Researcher: The target is a PPOX class F420-dependent enzyme from Actinomycetes, and the binder is a nanobody, numbered sequentially along its chain.

Target sequence: MVELNALVRARLAAPNFWHLATVNPDGSPQVTPMWVDVEGDHVMFNTSRGRVKEENLRRDPRVSLSCVAPENPYDRVEIRGRVVRFVEGDEAERCMDRLAKKYVGTDRYEWLVPGEQRVMVLVEPTRVRHVVGVEPFRPGILP

Starting design: DVQLVESGGGLVQPGGSLRLSCAASESLSSIKALAWYRQGPGEQRELVAVIFIQDFTDYADSVKGRFTISRDNAKNMVYLLMSNLRPEDTAVYYCNRGKRSPWGQGTQVTVSS

Computed backbone of the complex, before any changes:
């Protein structure tokens, strides 16, 4: 397990948008945007049973996550890890409600598609890279 | 009081396309989630597609790959582009923020030979 420092924890805790990479059965990558959070020393996200990413992670627990800062696209975090836990049922739904509160501002997630069952996923980090390549942009000065 | 007005419905042949529009009475930039629902004859109203503030989208399995939800903040419009329409897509379509918000009149889509 790799430690998540305060800056990376803040990036996970704020309503930033992350891209999640998983491995398809043929070894090719799939990349999709995700709402995330931090739970203890784990990265947490929520998906649904039967989604490609959910099935990918049950077969191959390797995951990569990427996020750029909203105010500086050259301030980026990469997290490599593996899934260590899948949670279903009421706990997964409460997790989705927490994410809805963080990203949308509602007490409940109100957009469950028909037949959907939520899955909470916990990721143990194995490598964390935080890179800041340039100074933050200023309005009206950028190249 | 946000008002949402649906339009663009009509009669279309199977395999055809149609674009529904949802006009908002206030700025879309302050609305974090907006969705299309539909209600077929004798059926319950169901979620079809949702779009969130960063253009995250989700779709019912029955419409994935055929329908596209999008937004135009400058025009205060949300759209549902429907392609490869099937008779089972026949329904009244509604635009709404969430299930707890008041429903509009909807717009009828009929897919028939």
């Amino acid at each position: 397990m790799v430690e998540l420092n305060a800056l990376v924890r803040a990036r996970l805790a704020a309503p930033n948008f992350w891209h999640l990479a998983t491995v398809n059965p043929d070894g090719s990558p799939q990349v999709t945007p995700m709402w995330v959070d931090v739970e203890g020393d784990h990265v947490m996200f929520n998906t649904s049973r039967g989604r490609v990413k959910e099935e990918n992670l049950r077969r191959d627990p390797r995951v990569s996550l990427s996020c750029v800062a909203p105010e500086n696209p050259y301030d980026r975090v990469e997290i490599r890890g593996r899934v260590v836990r899948f949670v279903e049922g009421d706990e997964a739904e409460r997790c989705m409600d927490r994410l809805a509160k963080k990203y949308v501002g509602t007490d409940r997630y109100e957009w469950l598609v028909p037949g959907e069952q939520r899955v909470m996923v916990l990721v143990e980090p194995t490598r964390v890279r935080h890179v800041v390549g340039v100074e933050p942009f200023r309005p009206g000065i950028l190249p | 009081d946000v008002q949402l007005v649906e339009s663009g419905g009509g009669l279309v042949q199977p395999g055809g396309s149609l674009r529904l529009s949802c006009a908002a009475s206030e700025s879309l930039s302050s609305i974090k989630a907006l969705a299309w629902y539909r209600q077929g004859p004798g059926e319950q109203r169901e979620l079809v597609a949702v779009i969130f503030i960063q253009d995250f989208t989700d779709y019912a399995d029955s419409v994935k790959g055929r329908f596209t939800i999008s937004r135009d903040n400058a025009k205060n419009m949300v759209y549902l582009l429907m392609s490869n329409l099937r008779p089972e897509d026949t329904a009244v379509y509604y635009c709404n923020r969430g299930k707890r918000s008041p429903w509009g009149q909807g717009t009828q889509v009929t897919v028939s030979s």

How does the design sit?

Modeller: All structures and changes in binding here are computed, with none measured. The binder's CDR2 lies across a hydrophobic patch: F52 rests against target W35, V104, Y109 and W111, F56 against F17, P33, M34 and W35, and Q54 against F17. Binder A33, L47 and V50 also meet W111, and K32 meets V104. Binder D58 forms a salt bridge with target R51 but lies near E116. In CDR3, R97 and K99 make backbone hydrogen bonds to target W111 and E110.

Researcher: In the first step, does binding go down after F52D?

Modeller: Yes, predicted binding falls sharply, so the start remains the incumbent. The phenyl ring sits among target W35, V104, Y109 and W111, whereas the aspartate variant finds no reliable pose. Burying a charge in that greasy pocket is probably costly.

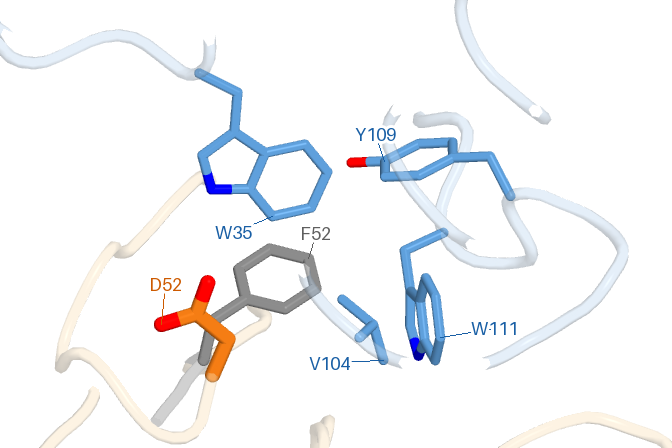
F52D, laid onto the earlier pose, with target W35, V104, Y109 and W111; old side chains are gray, new ones orange and target residues blue. Here and below, any dashes link polar atoms that lie close in one sampled model; the text goes by what most predictions agree on, which may be fewer bonds.

Researcher: Would Q54M with D58N hurt the binder's grip?

Modeller: No, the predicted grip improves, and this becomes the incumbent. Methionine keeps the contact with target F17 and is more hydrophobic. Asparagine trades the salt bridge to target R51 for a hydrogen bond and removes a negative charge near E116. Either substitution could account for the gain.

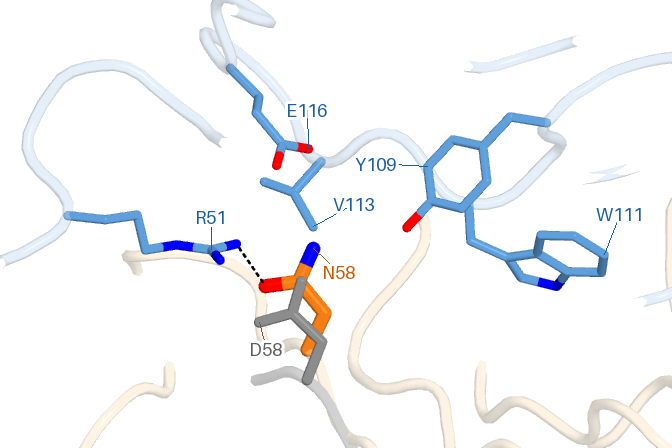
D58N with target R51, Y109, W111, V113 and E116.

Researcher: Would it bind better or worse after K32N, F52L, F56Y and K99D?

Modeller: Far worse, by prediction, so none is kept. No trustworthy pose emerges to show which matters. Together they disturb the contact with target V104, both aromatic residues on the hydrophobic patch, and the residue bonded to target E110, where aspartate might be repelled.

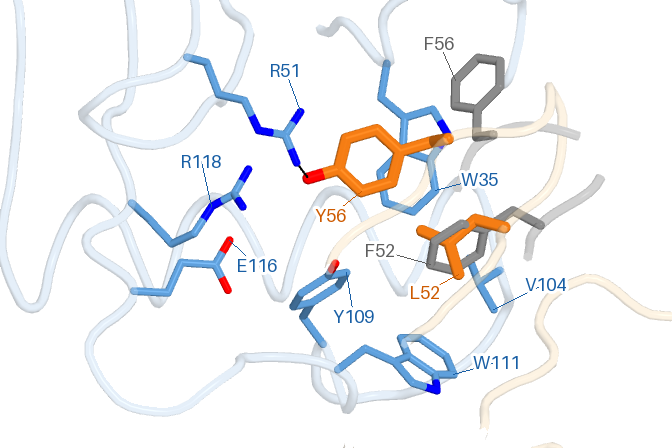
F56Y and F52L with target residues including W35, V104, Y109 and W111.

Researcher: Is the variant with A35I and N58D a stronger binder?

Modeller: No, it is predicted to be much weaker, and the incumbent stands. Binder A35 only grazes target W111, and N58 hydrogen-bonds to R51; the variant's placement is uncertain. The starting design docks with D58, so the returning charge seems an incomplete explanation, and isoleucine may crowd its surroundings.

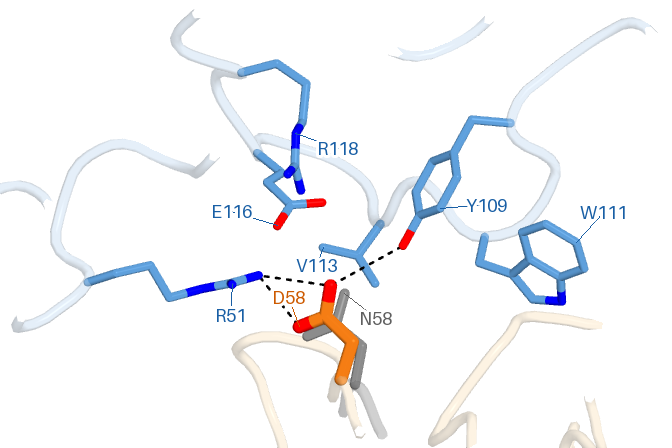
N58D with target residues including R51 and E116.

Researcher: Does F56M favour or disfavour binding?

Modeller: It favours binding in the model and joins the incumbent. Methionine covers target F17, P33, M34 and W35 just as phenylalanine does, while binder T57 gains a backbone hydrogen bond to target R51. The flexible side chain may let the loop settle more comfortably.

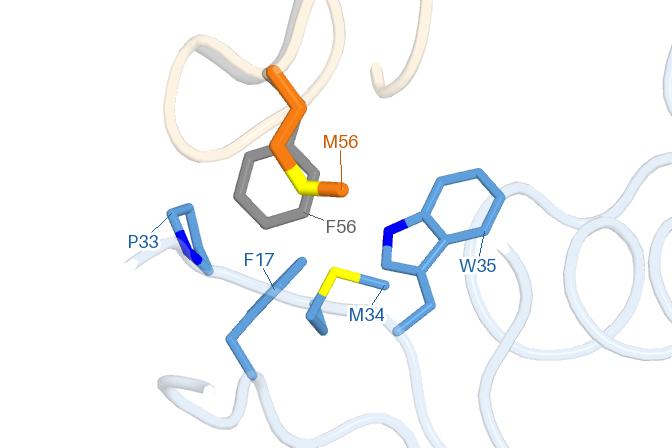
F56M with target F17, P33, M34 and W35.

Researcher: Are F52I, M54P, R97P and R100K bad news for binding?

Modeller: Neither good nor bad, as predicted, so the incumbent stays. I52 loses target V104 but holds the three aromatics, and P54 keeps F17 and P33. Positions 97 and 100 have little contact before or after. Binder M56 loses target F17, perhaps offset by a backbone bond from I53 to target W35 and by K99 resting on E110.

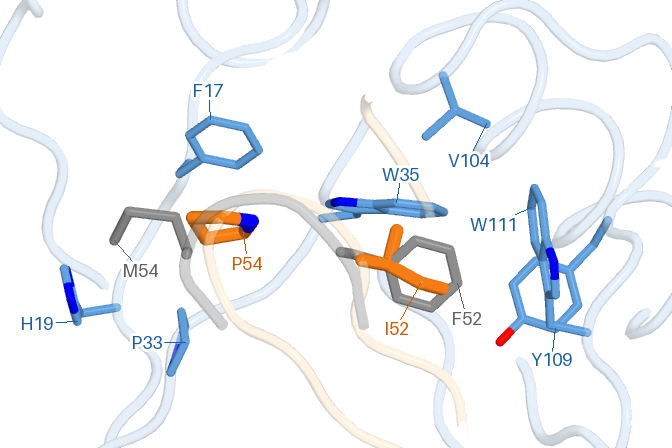
F52I and M54P with target residues including F17, P33, W35 and W111.

Researcher: Does binding go down after V50L, I53T, N58L and Y59P?

Modeller: Yes, steeply in the prediction, and all are dropped. L50 still meets target W111, but T53 slips off F17, L58 cannot hydrogen-bond to R51 and E116, and P59 loses a faint contact with V113. Binder F52, M56 and T57 also lose contacts. New CDR3 bonds apparently cannot make up for a loosened CDR2.

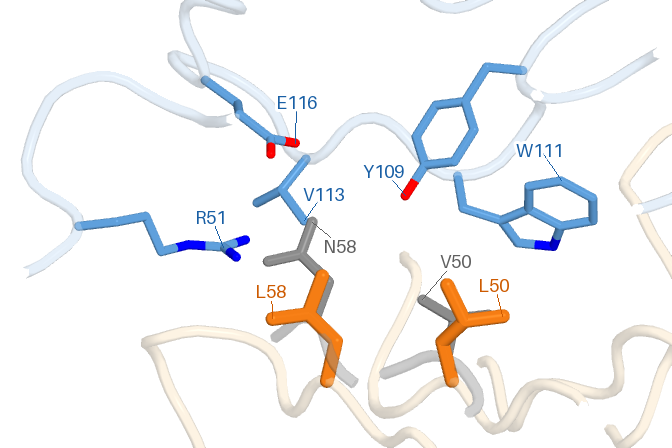
N58L and V50L with target R51, Y109, W111, V113 and E116.

Researcher: Would F52M with T57I hurt the grip?

Modeller: Yes, the modelled grip weakens, so neither is kept. M52 misses target V104, I57 loses the backbone bond to R51, and M56 comes off F17. Binder I53 and N58 gain contacts with target W35 and W111, seemingly too little to compensate. The two substitutions cannot be separated.

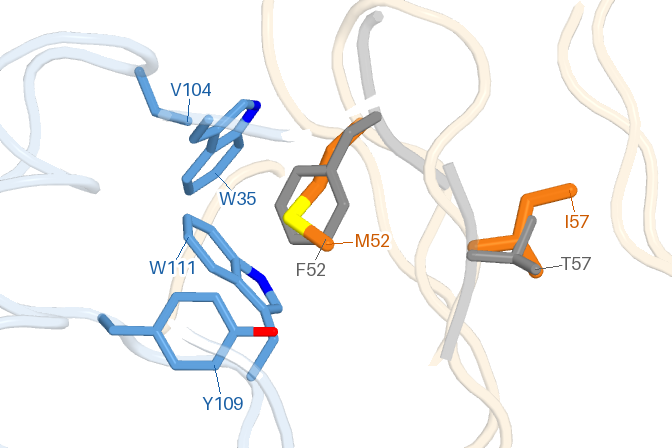
F52M and T57I with target W35, V104, Y109 and W111.

Researcher: Better or worse after N58W?

Modeller: Much worse, in the model, and the incumbent holds. Asparagine hydrogen-bonds to target R51 and E116, whereas tryptophan leans on V113. Binder F52 loses Y109 and T57 loses R51, suggesting that the indole displaces the loop. Binder R100 also ends up against the like-charged target R108.

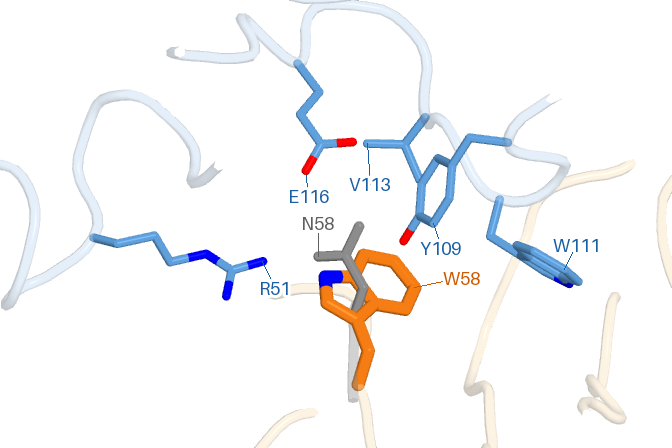
N58W with target R51, Y109, W111, V113 and E116.

Researcher: Is the variant with I53L, G98K, K99P and R100S stronger?

Modeller: Yes, it is predicted to be stronger and becomes the incumbent. L53 keeps target F17, and K98 lies against E110 and W111, where glycine only brushes E110. P99 replaces a backbone bond to E110 with packing, S100 stays peripheral, and R97 regains its backbone bond to W111. CDR3 seems better seated, though no single substitution can take the credit.

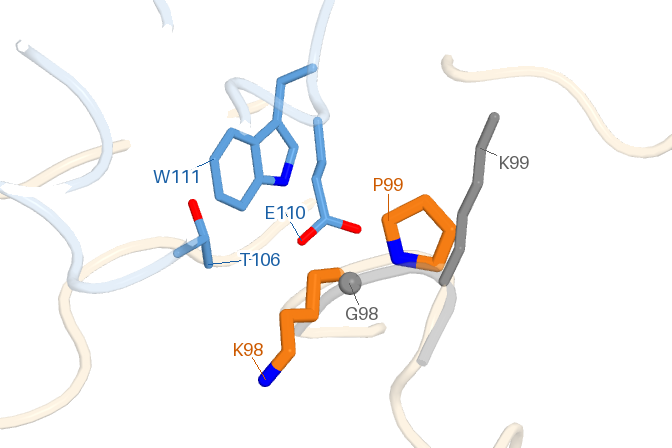
G98K and K99P with target T106, E110 and W111.

Researcher: Do V50Y and K98R favour or disfavour binding?

Modeller: They disfavour predicted binding and are discarded. Y50 keeps target W111, adds V113 and hydrogen-bonds to Y109, while R98 adds T106. Yet binder F52 loses target V104, so the extra bulk may shift a better-fitting contact.

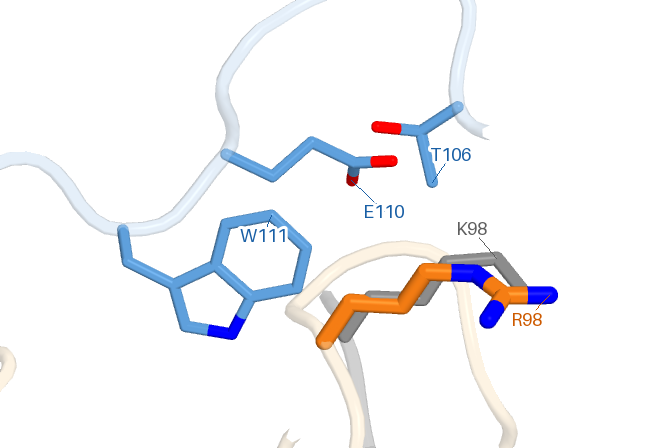
K98R with target T106, E110 and W111.

Researcher: Are N58Y and P99Y bad news?

Modeller: No, predicted binding is much the same, and the incumbent stays. Y58 gives up the hydrogen bonds but lies against target R51, while Y99 and S100 bond to E110. Binder L47 loses target V113, and M54 loses P33. Gains and losses may cancel, so an aromatic at 58 is not always costly.

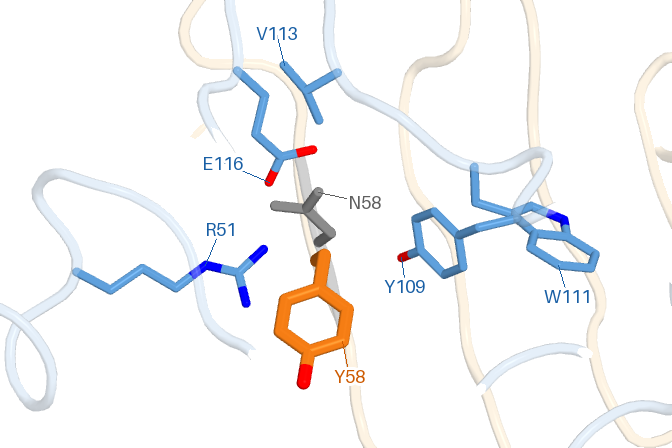
N58Y with target R51, Y109, W111, V113 and E116.

Researcher: Does binding go down after S100N?

Modeller: No, it stays level in the prediction, and serine is retained. Both side chains only skim target E110. Binder K98 loses its packing on E110 and W111 without evident cost, which suggests that packing is not essential.

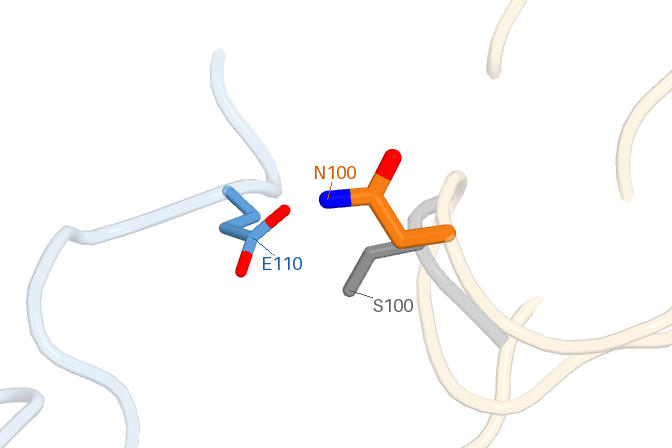
S100N with target E110.

Researcher: Would F52D with M54Q hurt the grip?

Modeller: Yes, it is expected to weaken greatly, so the incumbent stands. F52 fills the aromatic pocket and M54 covers target F17 and P33, but the variant has no dependable pose. Since F52D alone does this in the first step, it is the likely cause.

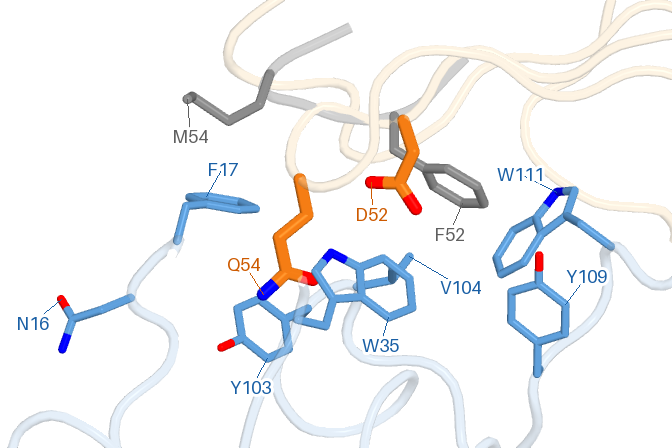
M54Q and F52D, laid onto the earlier pose, with target residues including F17, W35, Y109 and W111.

Researcher: Better or worse after A33M, F52L, L53V and S100T?

Modeller: Far worse, as computed, and none carries forward. L52 retains only target W35, losing V104, Y109 and W111. M33 reaches V104 as well as W111, while V53 and T100 change little. The poorly filled pocket is the main suspect, though methionine may also intrude on it.

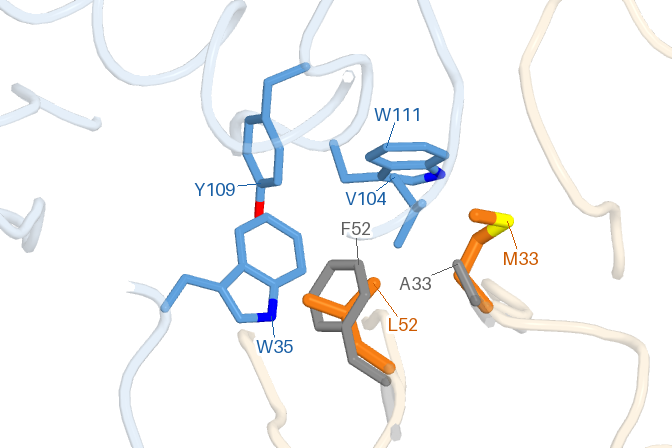
F52L and A33M with target W35, V104, Y109 and W111.

Researcher: Is the variant with V50K and S100L stronger?

Modeller: No, it is modelled as weaker and is set aside. K50 keeps target W111, hydrogen-bonds to Y109 and the W111 backbone, and forms a salt bridge with E116. However, it sits near positive R51 and R118, and binder N58 loses both hydrogen bonds. L100 remains marginal, so the lysine probably costs more than it brings.

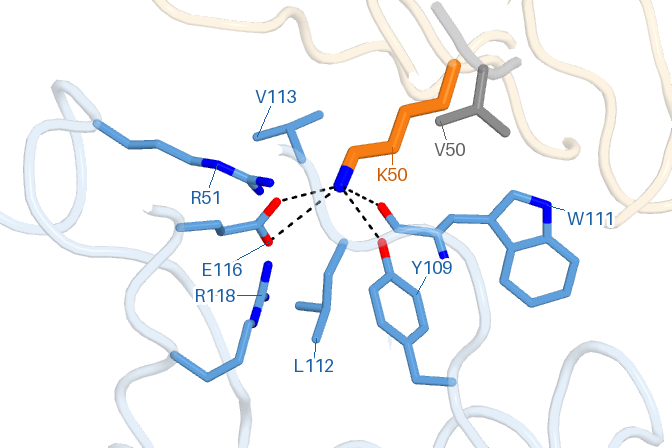
V50K with target residues including R51, Y109, W111, E116 and R118.

Researcher: Does K98L favour or disfavour binding?

Modeller: Neither, by prediction, so lysine stays. Leucine keeps target W111 and swaps E110 for T106, while binder R97 loses its backbone bond. A positive charge seems unnecessary here.

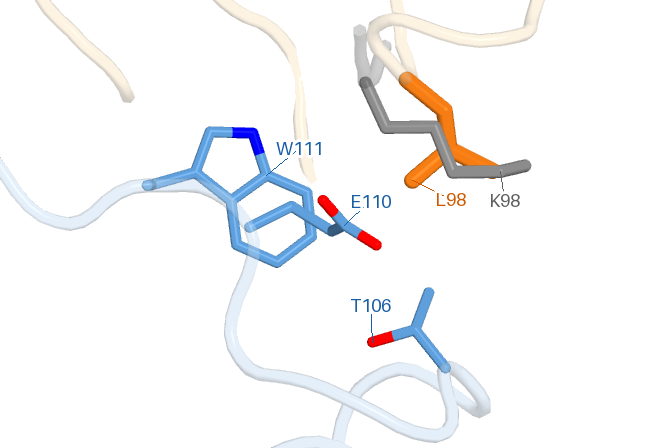
K98L with target T106, E110 and W111.

Researcher: Which design is best overall?

Modeller: The incumbent carrying I53L, Q54M, F56M, D58N, G98K, K99P and R100S. It has a confidently modelled interface and is predicted to bind far better than the start.

Final design: DVQLVESGGGLVQPGGSLRLSCAASESLSSIKALAWYRQGPGEQRELVAVIFLMDMTNYADSVKGRFTISRDNAKNMVYLLMSNLRPEDTAVYYCNRKPSSPWGQGTQVTVSS

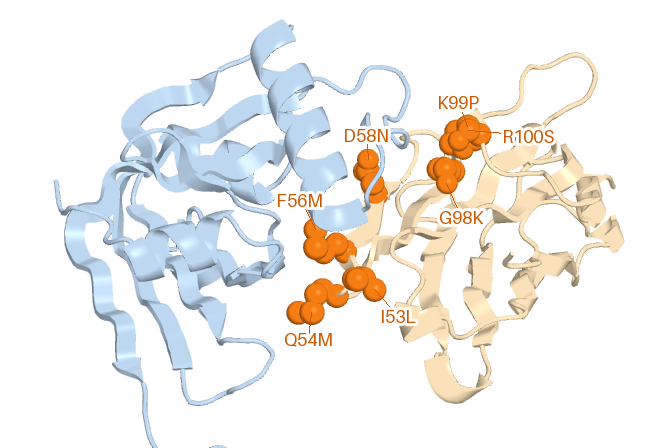
The final complex, with the target pale blue, the binder pale orange and side chains that differ from the start as orange spheres.

Researcher: What does this target want from a binder?

Modeller: The predictions favour a hydrophobic CDR2. Phenylalanine at 52 fills the pocket of target W35, V104, Y109 and W111, with isoleucine tolerated in one combination. Leucine at 53 and methionines at 54 and 56 cover the patch around target F17, P33 and W35. Neutral, polar asparagine suits 58, between target R51 and E116. Small residues at 33 and 50 sit well against target W111, while CDR3 tolerates more variety along E110 and W111.

The predictions argue most directly against aspartate at 52 and tryptophan at 58. Leucine at 52 and larger or charged residues at 50 also fare poorly, though only seen in combinations. Added contacts tend not to help when they disturb the seating of CDR2.